Researcher: The starting design is a 79-residue minibinder: MTKEELLEEIKENAEDLVEIVRDYKDQPEYFEMLIPLIKAFIFIIEAGGYADSEYMKIAKELLAISEAKAAEYRRRKNQ

Its target is a cytosolic protein from an Acholeplasmataceae bacterium: MMRFSDYFRNDFETSDNHYLPELRTRYYRCRNEAAMEQVLNVAKAENAKIRDVNDVHNEIFFETPKYSCIATVISPTLTETAVDFKVTTNKLLPMGAGRKIIMRLYEMLNQKLPFKGVGLYK

Predicted structure:
């Protein structure tokens, strides 16, 4: 269950050791390029504008009118890829909306990529 | 912000607050902090011209629930 103070935050990010299981870094059994492609497809499904694709730093920056997102796509091995999200919302009442946005983004990825697990490198 | 965009935010905030009150129903210690958030929401609904809306009714109901839960917690602490 979310800490009450997080309802007042506009910034949410994932990590391997996040206290909320739904915000832990997700890992997929795929190459980096496959995960990068599906993150772009997720952004398109969100009707987002792709603002930057940085192949050197493995980042994709996309925005909607309601939030901005930086996705980080790092592969510890050739066949294992982690996807992290950092979401910033722009709302009159924050209400912790970034948590639900991240959960939605991951659910779409889980349907597009072979899911392996969460929080594997704490 | 357009009036339609404001209404969409009001709808989303109402749905979020209903979830929060439901999810924390067994943890009354948090409702004192929720009260100012709900009061801010009521202010936004009024300022936006939606005082007679279903969202105002929902917000007032959630405020009443939250005030009751906060009072329950205070009574438990004093026992």
């Amino acid at each position: 269950m979310m800490r009450f103070s997080d309802y007042f935050r506009n910034d949410f990010e994932t990590s391997d050791n996040h206290y909320l299981p739904e915000l832990r870094t997700r890992y997929y059994r795929c190459r980096n390029e496959a995960a990068m492609e599906q993150v772009l497809n997720v952004a398109k499904a969100e009707n987002a504008k792709i603002r930057d694709v940085n192949d050197v730093h493995n980042e994709i920056f996309f925005e909607t009118p309601k939030y901005s997102c930086i996705a980080t796509v790092i592969s510890p091995t050739l066949t294992e890829t982690a996807v992290d999200f950092k979401v910033t919302t722009n709302k009159l009442l924050p209400m912790g909306a970034g948590r639900k946005i991240i959960m939605r983004l991951y659910e779409m990825l889980n349907q597009k990529l072979p899911f392996k697990g969460v929080g594997l490198y704490k | 912000m357009t009036k339609e965009e404001l209404l969409e935010e009001i709808k989303e905030n109402a749905e979020d607050l209903v979830e929060i009150v439901r999810d924390y129903k067994d943890q009354p210690e948090y409702f004192e902090m929720l009260i100012p958030l709900i009061k801010a929401f009521i202010f936004i609904i009024e300022a936006g011209g939606y005082a007679d809306s279903e969202y105002m009714k929902i917000a007032k109901e959630l405020l009443a629930i939250s005030e009751a839960k906060a009072a329950e917690y205070r009574r438990r602490k004093n026992q």

How does the binder sit?

Modeller: All structures and binding outcomes here are computed predictions, not measurements. Two binder helices meet the target. On helix 1, Glu12 forms salt bridges with target Lys66 and Lys91, while Asp16 and Glu19 pair with target Lys100. Helix 2 lays mostly hydrophobic side chains against the target's Phe4, Phe8, Leu93 and Met95.

Researcher: What happens on changing the binder's tyrosine 30 to phenylalanine?

Modeller: That is predicted to be harmless, with no gain, so the baseline stays. Either ring rests against target Phe4 from helix 2, suggesting that the hydroxyl adds little.

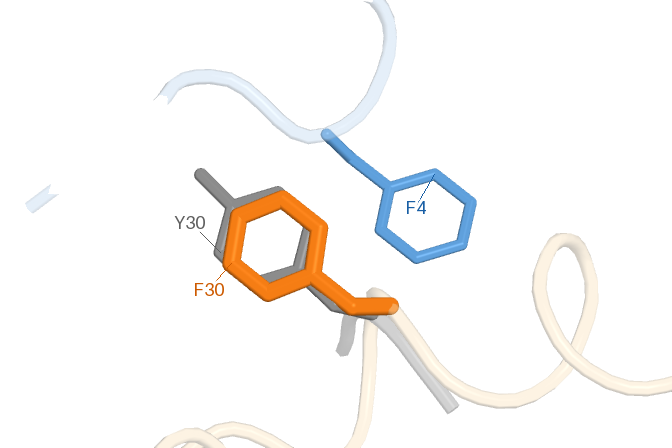
Tyrosine 30 to phenylalanine beside target Phe4, with the old side chain gray, the new one orange and target residues blue. The close-ups each come from a single predicted structure, whose polar contacts are dashed; some don't hold up in repeat predictions, and the text doesn't count them.

Researcher: And aspartate 16 to glutamate with leucine 37 to methionine?

Modeller: The pair is expected to help, and becomes the baseline. Position 16 still touches target Met95 and pairs with target Lys100, while position 37, on helix 2, still meets target Phe8 and Met95. Longer, more flexible side chains may reach the same partners more comfortably, but neither change can be credited alone.

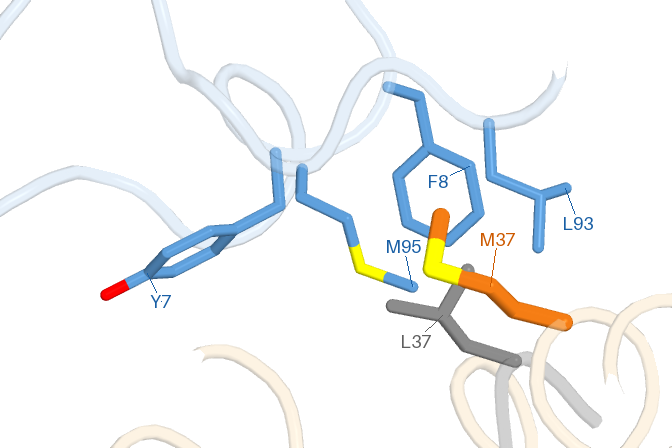
Leucine 37 to methionine among target Tyr7, Phe8, Leu93 and Met95.

Researcher: What about glutamate 9 to tyrosine and tyrosine 24 to valine?

Modeller: Together they are expected to hurt badly, and are dropped. In the baseline, binder Glu9 touches target Leu92 and hydrogen-bonds to its backbone. Further along helix 1, Tyr24 lies against target Met1, Phe4 and Tyr7 and bonds to the backbone of target Met2. Valine's side chain cannot supply that bond, a possible cause, but this design has no reliable placement to inspect.

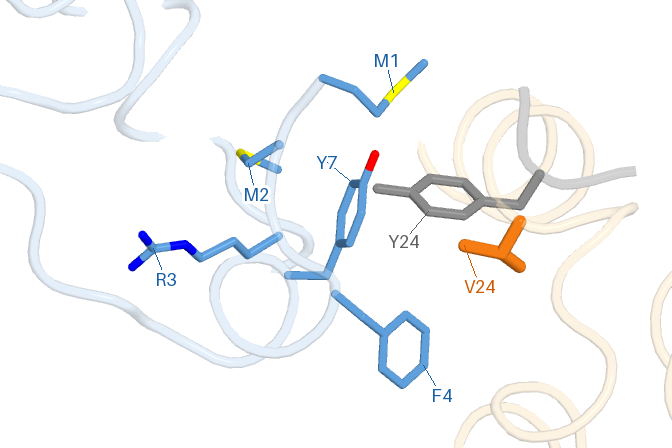
Tyrosine 24 to valine near target Met1, Met2, Phe4 and Tyr7.

Researcher: How about glutamate 12 to leucine, with glutamate 16 to aspartate?

Modeller: This is predicted to be harmful, so the baseline holds. Uncharged leucine gives up the salt bridges to target Lys66 and Lys91 and finds no lasting partner, while binder Asp16 keeps that position's contacts. Binder Glu9 picks up target Lys91, and binder Met1 leaves target Leu92. Either the lost charge or the shorter reach could be responsible.

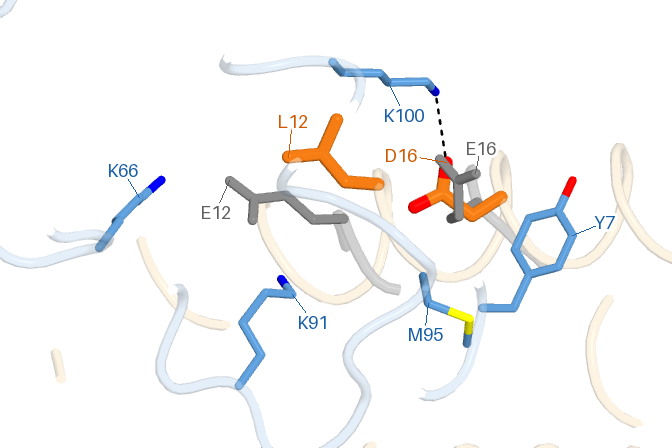
Glutamate 12 to leucine and glutamate 16 to aspartate, with target Lys66, Lys91, Met95 and Lys100.

Researcher: What does tyrosine 30 to phenylalanine do on this baseline?

Modeller: Again it is predicted to be harmless, and is not kept. The ring stays against target Phe4. A hydrogen bond appears between binder Asn13 and target Lys91, without evident benefit.

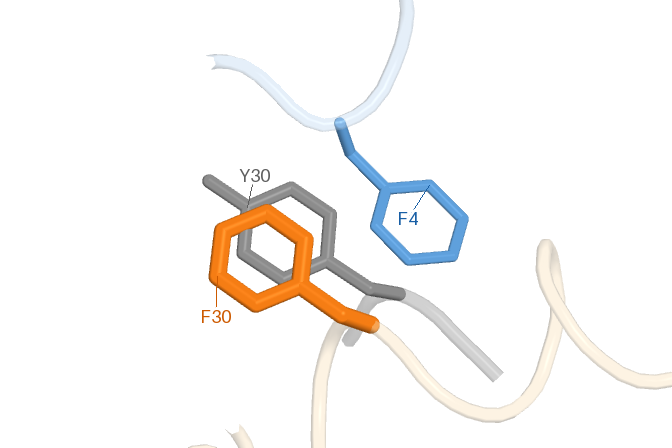
Tyrosine 30 to phenylalanine next to target Phe4.

Researcher: And methionine 37 to glutamine?

Modeller: That is expected to hurt, so methionine stays. It nestles against target Phe8 and Met95, whereas the glutamine design cannot be placed with confidence. The side chains are similar in length, so the likely problem is putting a polar amide against a greasy surface.

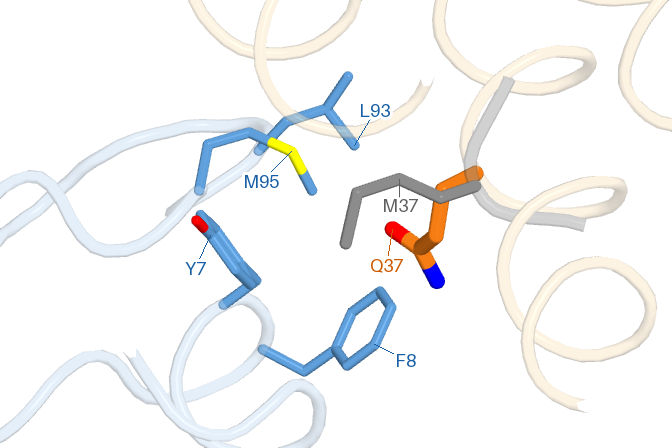
Methionine 37 to glutamine, with target Tyr7, Phe8, Leu93 and Met95.

Researcher: What of glutamate 9 to arginine plus tyrosine 30 to phenylalanine?

Modeller: The combination is predicted to be very harmful and is discarded. How it would sit is uncertain. Since the ring change was neutral alone, suspicion falls on arginine, which replaces a contact with target Leu92 and may bring positive charge too near target Lys91.

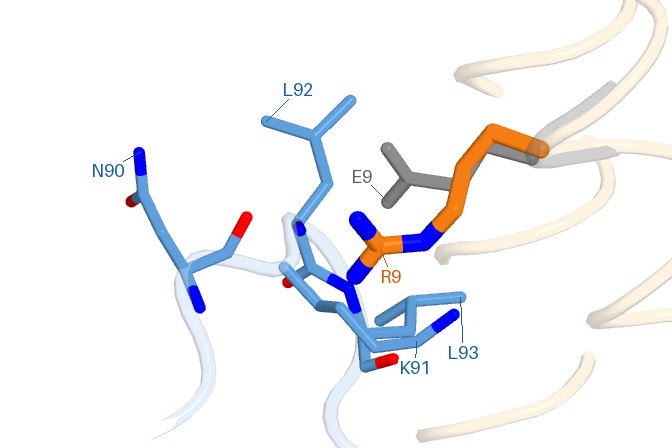
Glutamate 9 to arginine, overlaid on the earlier design's pose, near target Lys91, Leu92 and Leu93.

Researcher: Suppose we change isoleucine 20 to glutamate, tyrosine 24 to tryptophan and methionine 37 to tryptophan?

Modeller: Those are expected to hurt, leaving the baseline in place. Position 20, on helix 1, trades target Tyr7 for target Met95 and a salt bridge to target Lys100. Binder Trp24 only grazes target Tyr7, losing tyrosine's packing and backbone bond. Binder Trp37 spreads across target Tyr7, Phe8, Leu93, Pro94 and Met95, bonding to the proline's backbone. Helix 1 gains hydrogen bonds too, but its Asn13 and Glu16 leave target Met95. The added bulk may shift the binder, so new contacts need not mean a better fit.

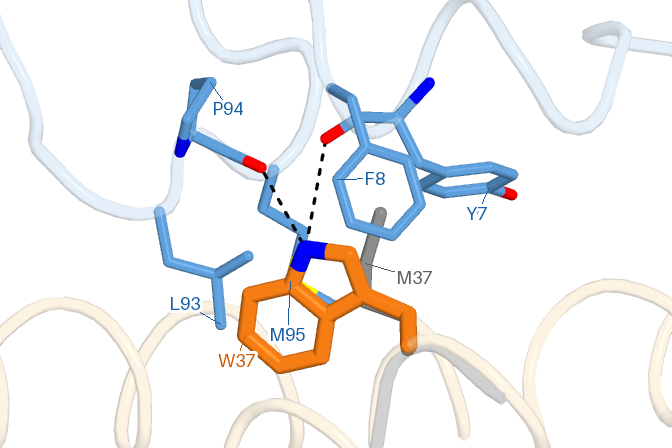
Methionine 37 to tryptophan, with the old binder overlaid on the new pose, among target Tyr7, Phe8, Leu93, Pro94 and Met95.

Researcher: And glutamate 9 to valine with glutamate 16 to arginine?

Modeller: This design is expected to hurt binding severely and is set aside. No dependable pose emerges. Binder Glu16 had paired with target Lys100, which arginine would plausibly repel, though valine's share is unknown.

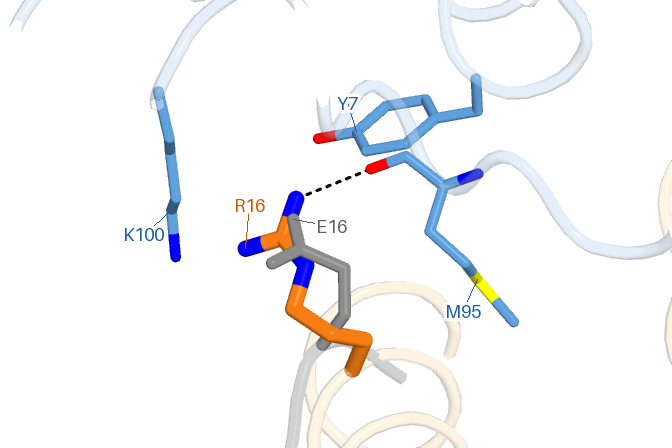
Glutamate 16 to arginine near target Tyr7, Met95 and Lys100.

Researcher: What about glutamate 9 to tyrosine, glutamate 19 to aspartate and leucine 34 to lysine?

Modeller: They are predicted to be very harmful, and none is kept. The old residues met target Leu92, Lys100 and Phe4, respectively; the new arrangement is unresolved. Extra bulk at 9, a shorter acid at 19 or a charge on helix 2's hydrophobic face could each contribute.

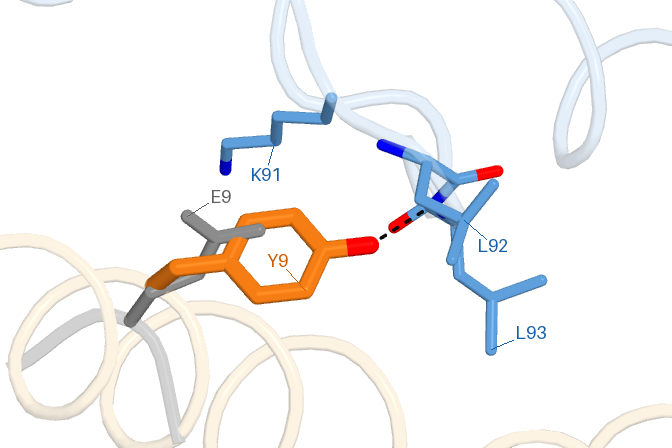
Glutamate 9 to tyrosine beside target Lys91, Leu92 and Leu93.

Researcher: How does asparagine 13 to aspartate fare?

Modeller: It is predicted to be helpful and joins the baseline. This helix 1 position keeps touching target Met95 and gains a salt bridge to target Lys91, which binder Glu12 relinquishes. Binder Ile20 also reaches target Phe4. Aspartate has nearly asparagine's shape, so the benefit probably comes from a well-placed negative charge.

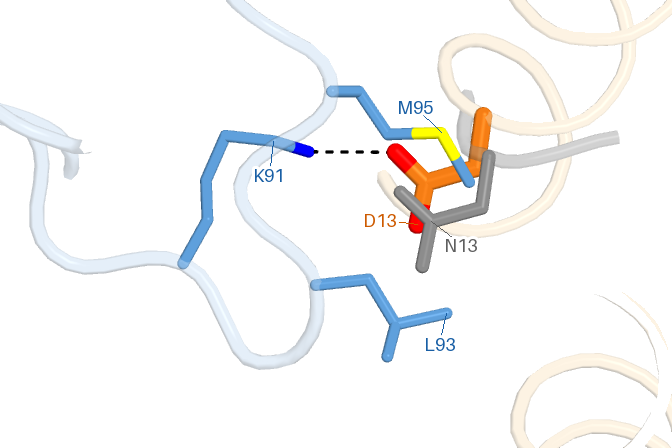
Asparagine 13 to aspartate, with target Lys91, Leu93 and Met95.

Researcher: And glutamate 9 to threonine, isoleucine 20 to methionine and leucine 34 to isoleucine?

Modeller: These are expected to help, and all enter the baseline. Binder Thr9 gives up target Leu92 and merely brushes target Lys66 and Lys91, so the old backbone bond appears dispensable. Binder Met20 keeps target Phe4 and Tyr7, and binder Ile34 keeps target Phe4. Elsewhere, binder Glu16 and Glu19 gain salt bridges to target Arg99, while binder Tyr24 and Ile44 lose target Tyr7 and Leu92, respectively. The added charge pairing may explain the gain, but no single change can claim it.

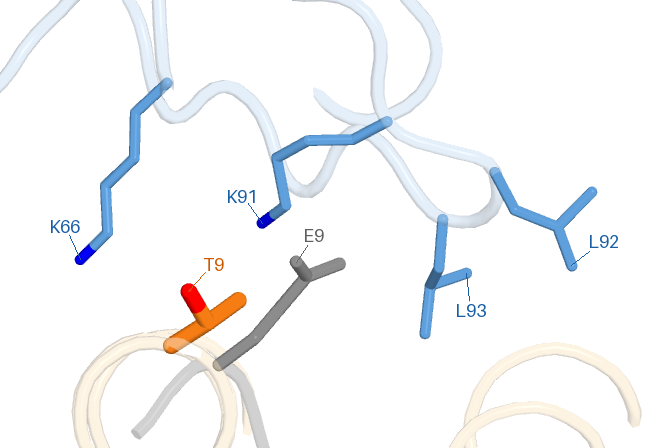
Glutamate 9 to threonine near target Lys66, Lys91, Leu92 and Leu93.

Researcher: What does lysine 60 to arginine do?

Modeller: It is expected to make no real difference, so lysine stays. The position lies on helix 3, and neither side chain holds a contact with the target.

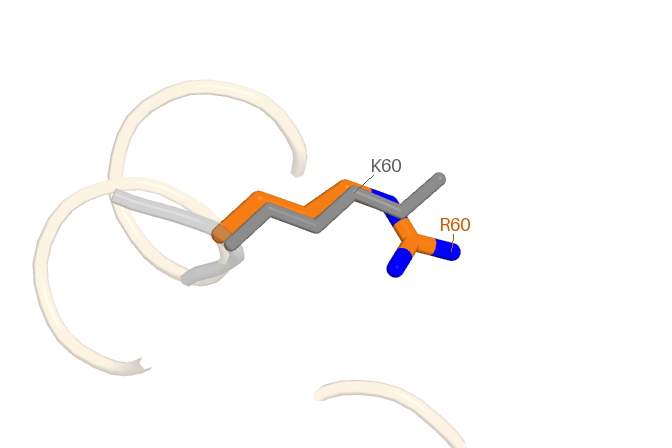
Lysine 60 to arginine, with no target residue near enough to draw.

Researcher: And tyrosine 30 to phenylalanine, lysine 60 to arginine and arginine 74 to lysine together?

Modeller: The set is predicted to be harmless, leaving the baseline unchanged. The ring still meets target Phe4, and both helix 3 changes preserve charge at positions with no steady target partner.

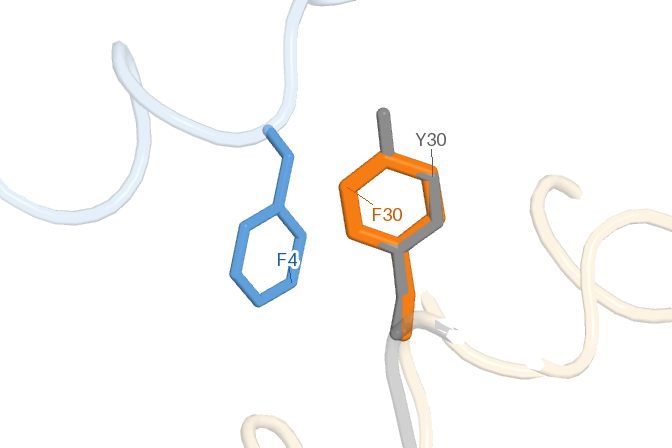
Tyrosine 30 to phenylalanine alongside target Phe4.

Researcher: How about glutamate 8 to tyrosine, glutamate 16 to tryptophan and leucine 17 to methionine?

Modeller: These helix 1 changes are expected to hurt greatly and are dropped. Binder Glu8 only skimmed target Lys66, and binder Leu17 rested on target Met95, but binder Glu16 paired with both target Arg99 and Lys100. Losing that acid is a plausible cause, although the new pose is too uncertain to tell.

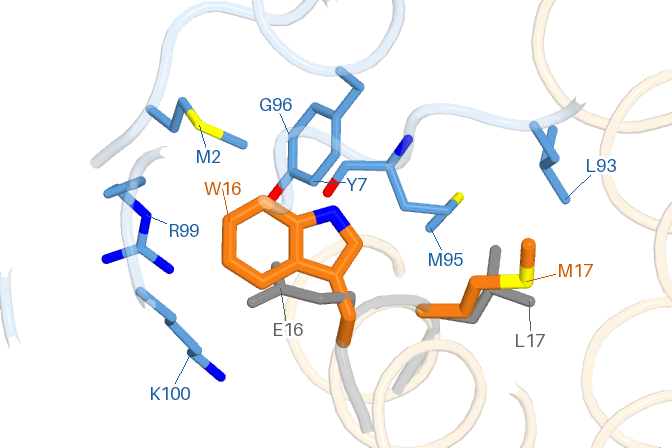
Glutamate 16 to tryptophan and leucine 17 to methionine, overlaid on the earlier design's pose, near target Met95, Arg99 and Lys100.

Researcher: What of glutamate 16 to aspartate, leucine 17 to isoleucine and tyrosine 30 to phenylalanine?

Modeller: They are predicted to be very harmful, so the baseline stands. Binder Asp16 keeps target Met95 and the bridge to target Lys100, but loses target Arg99, as does binder Glu19. Positions 17 and 30 keep their partners. Binder Tyr24 loses its packing and backbone bond with target Phe4, and new packing at binder positions 20, 24 and 44 apparently does not compensate. The shorter acid or isoleucine's branching may unsettle helix 1.

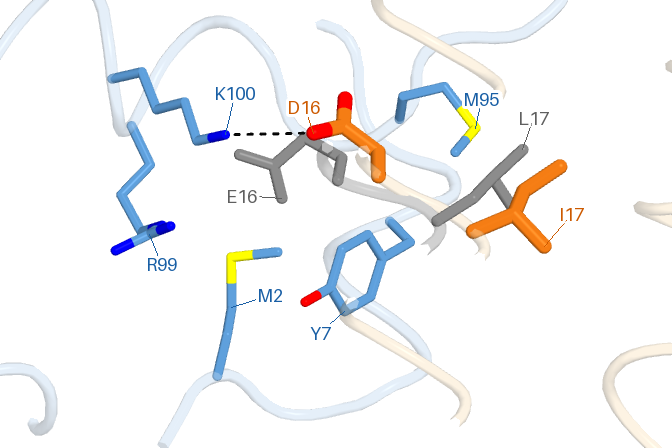
Glutamate 16 to aspartate and leucine 17 to isoleucine, with target Tyr7, Met95, Arg99 and Lys100.

Researcher: And glutamine 27 to histidine?

Modeller: That is expected neither to help nor to hurt, and is not adopted. Either residue in this binder loop only just reaches target Met1. Binder Phe41 loses contact with target Leu93 at no apparent cost.

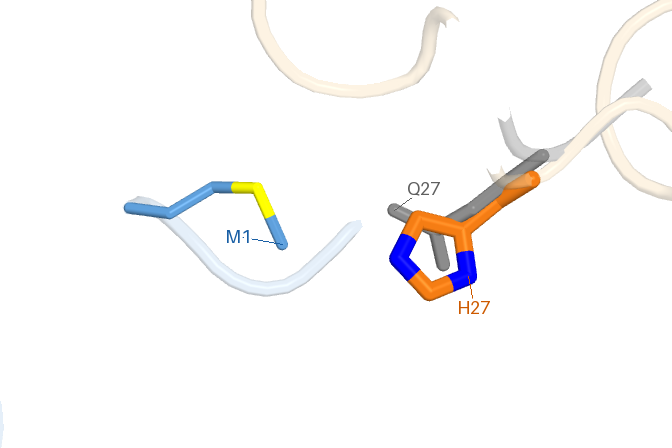
Glutamine 27 to histidine near target Met1.

Researcher: Which design is best overall?

Modeller: The one carrying Thr9, Asp13, Glu16, Met20, Ile34 and Met37, which together are expected to help greatly relative to the start. Its interface is predicted with confidence, and its sequence is: MTKEELLETIKEDAEELVEMVRDYKDQPEYFEMIIPMIKAFIFIIEAGGYADSEYMKIAKELLAISEAKAAEYRRRKNQ

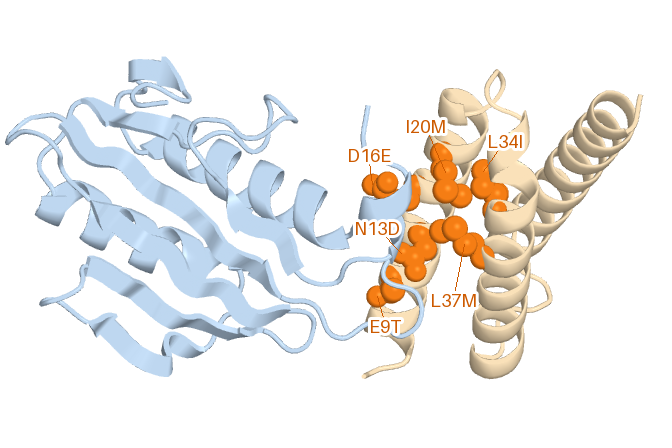
The whole final complex, with the target pale blue, the binder pale orange and side chains that differ from the start as orange spheres.

Researcher: So what does this target want from a binder?

Modeller: The predictions favor an acidic stripe beside a hydrophobic face. On helix 1, Glu12 pairs with target Lys66, Asp13 with target Lys91, and Glu16 and Glu19 with target Arg99 and Lys100. Glutamate's length appears useful at 16, though that position never changes alone.

For the hydrophobic face, they favor binder Met20, Tyr24, Met33, Ile34 and either tyrosine or phenylalanine at 30 around target Phe4, with Tyr24 also bonding to the target's backbone. Flexible, nonpolar Met37 on the binder spans target Phe4, Phe8 and Met95. Binder Leu17 covers target Met95, and binder Phe41 and Ile44 cover target Leu93.

They disfavor a polar amide at binder position 37. With less certainty, because the changes come in groups, they also disfavor positive charge at 9, 16 or 34, bulky rings at 9 or 16, removing the acid at 12, and replacing Tyr24. Conservative changes on helix 3 are expected to offer little.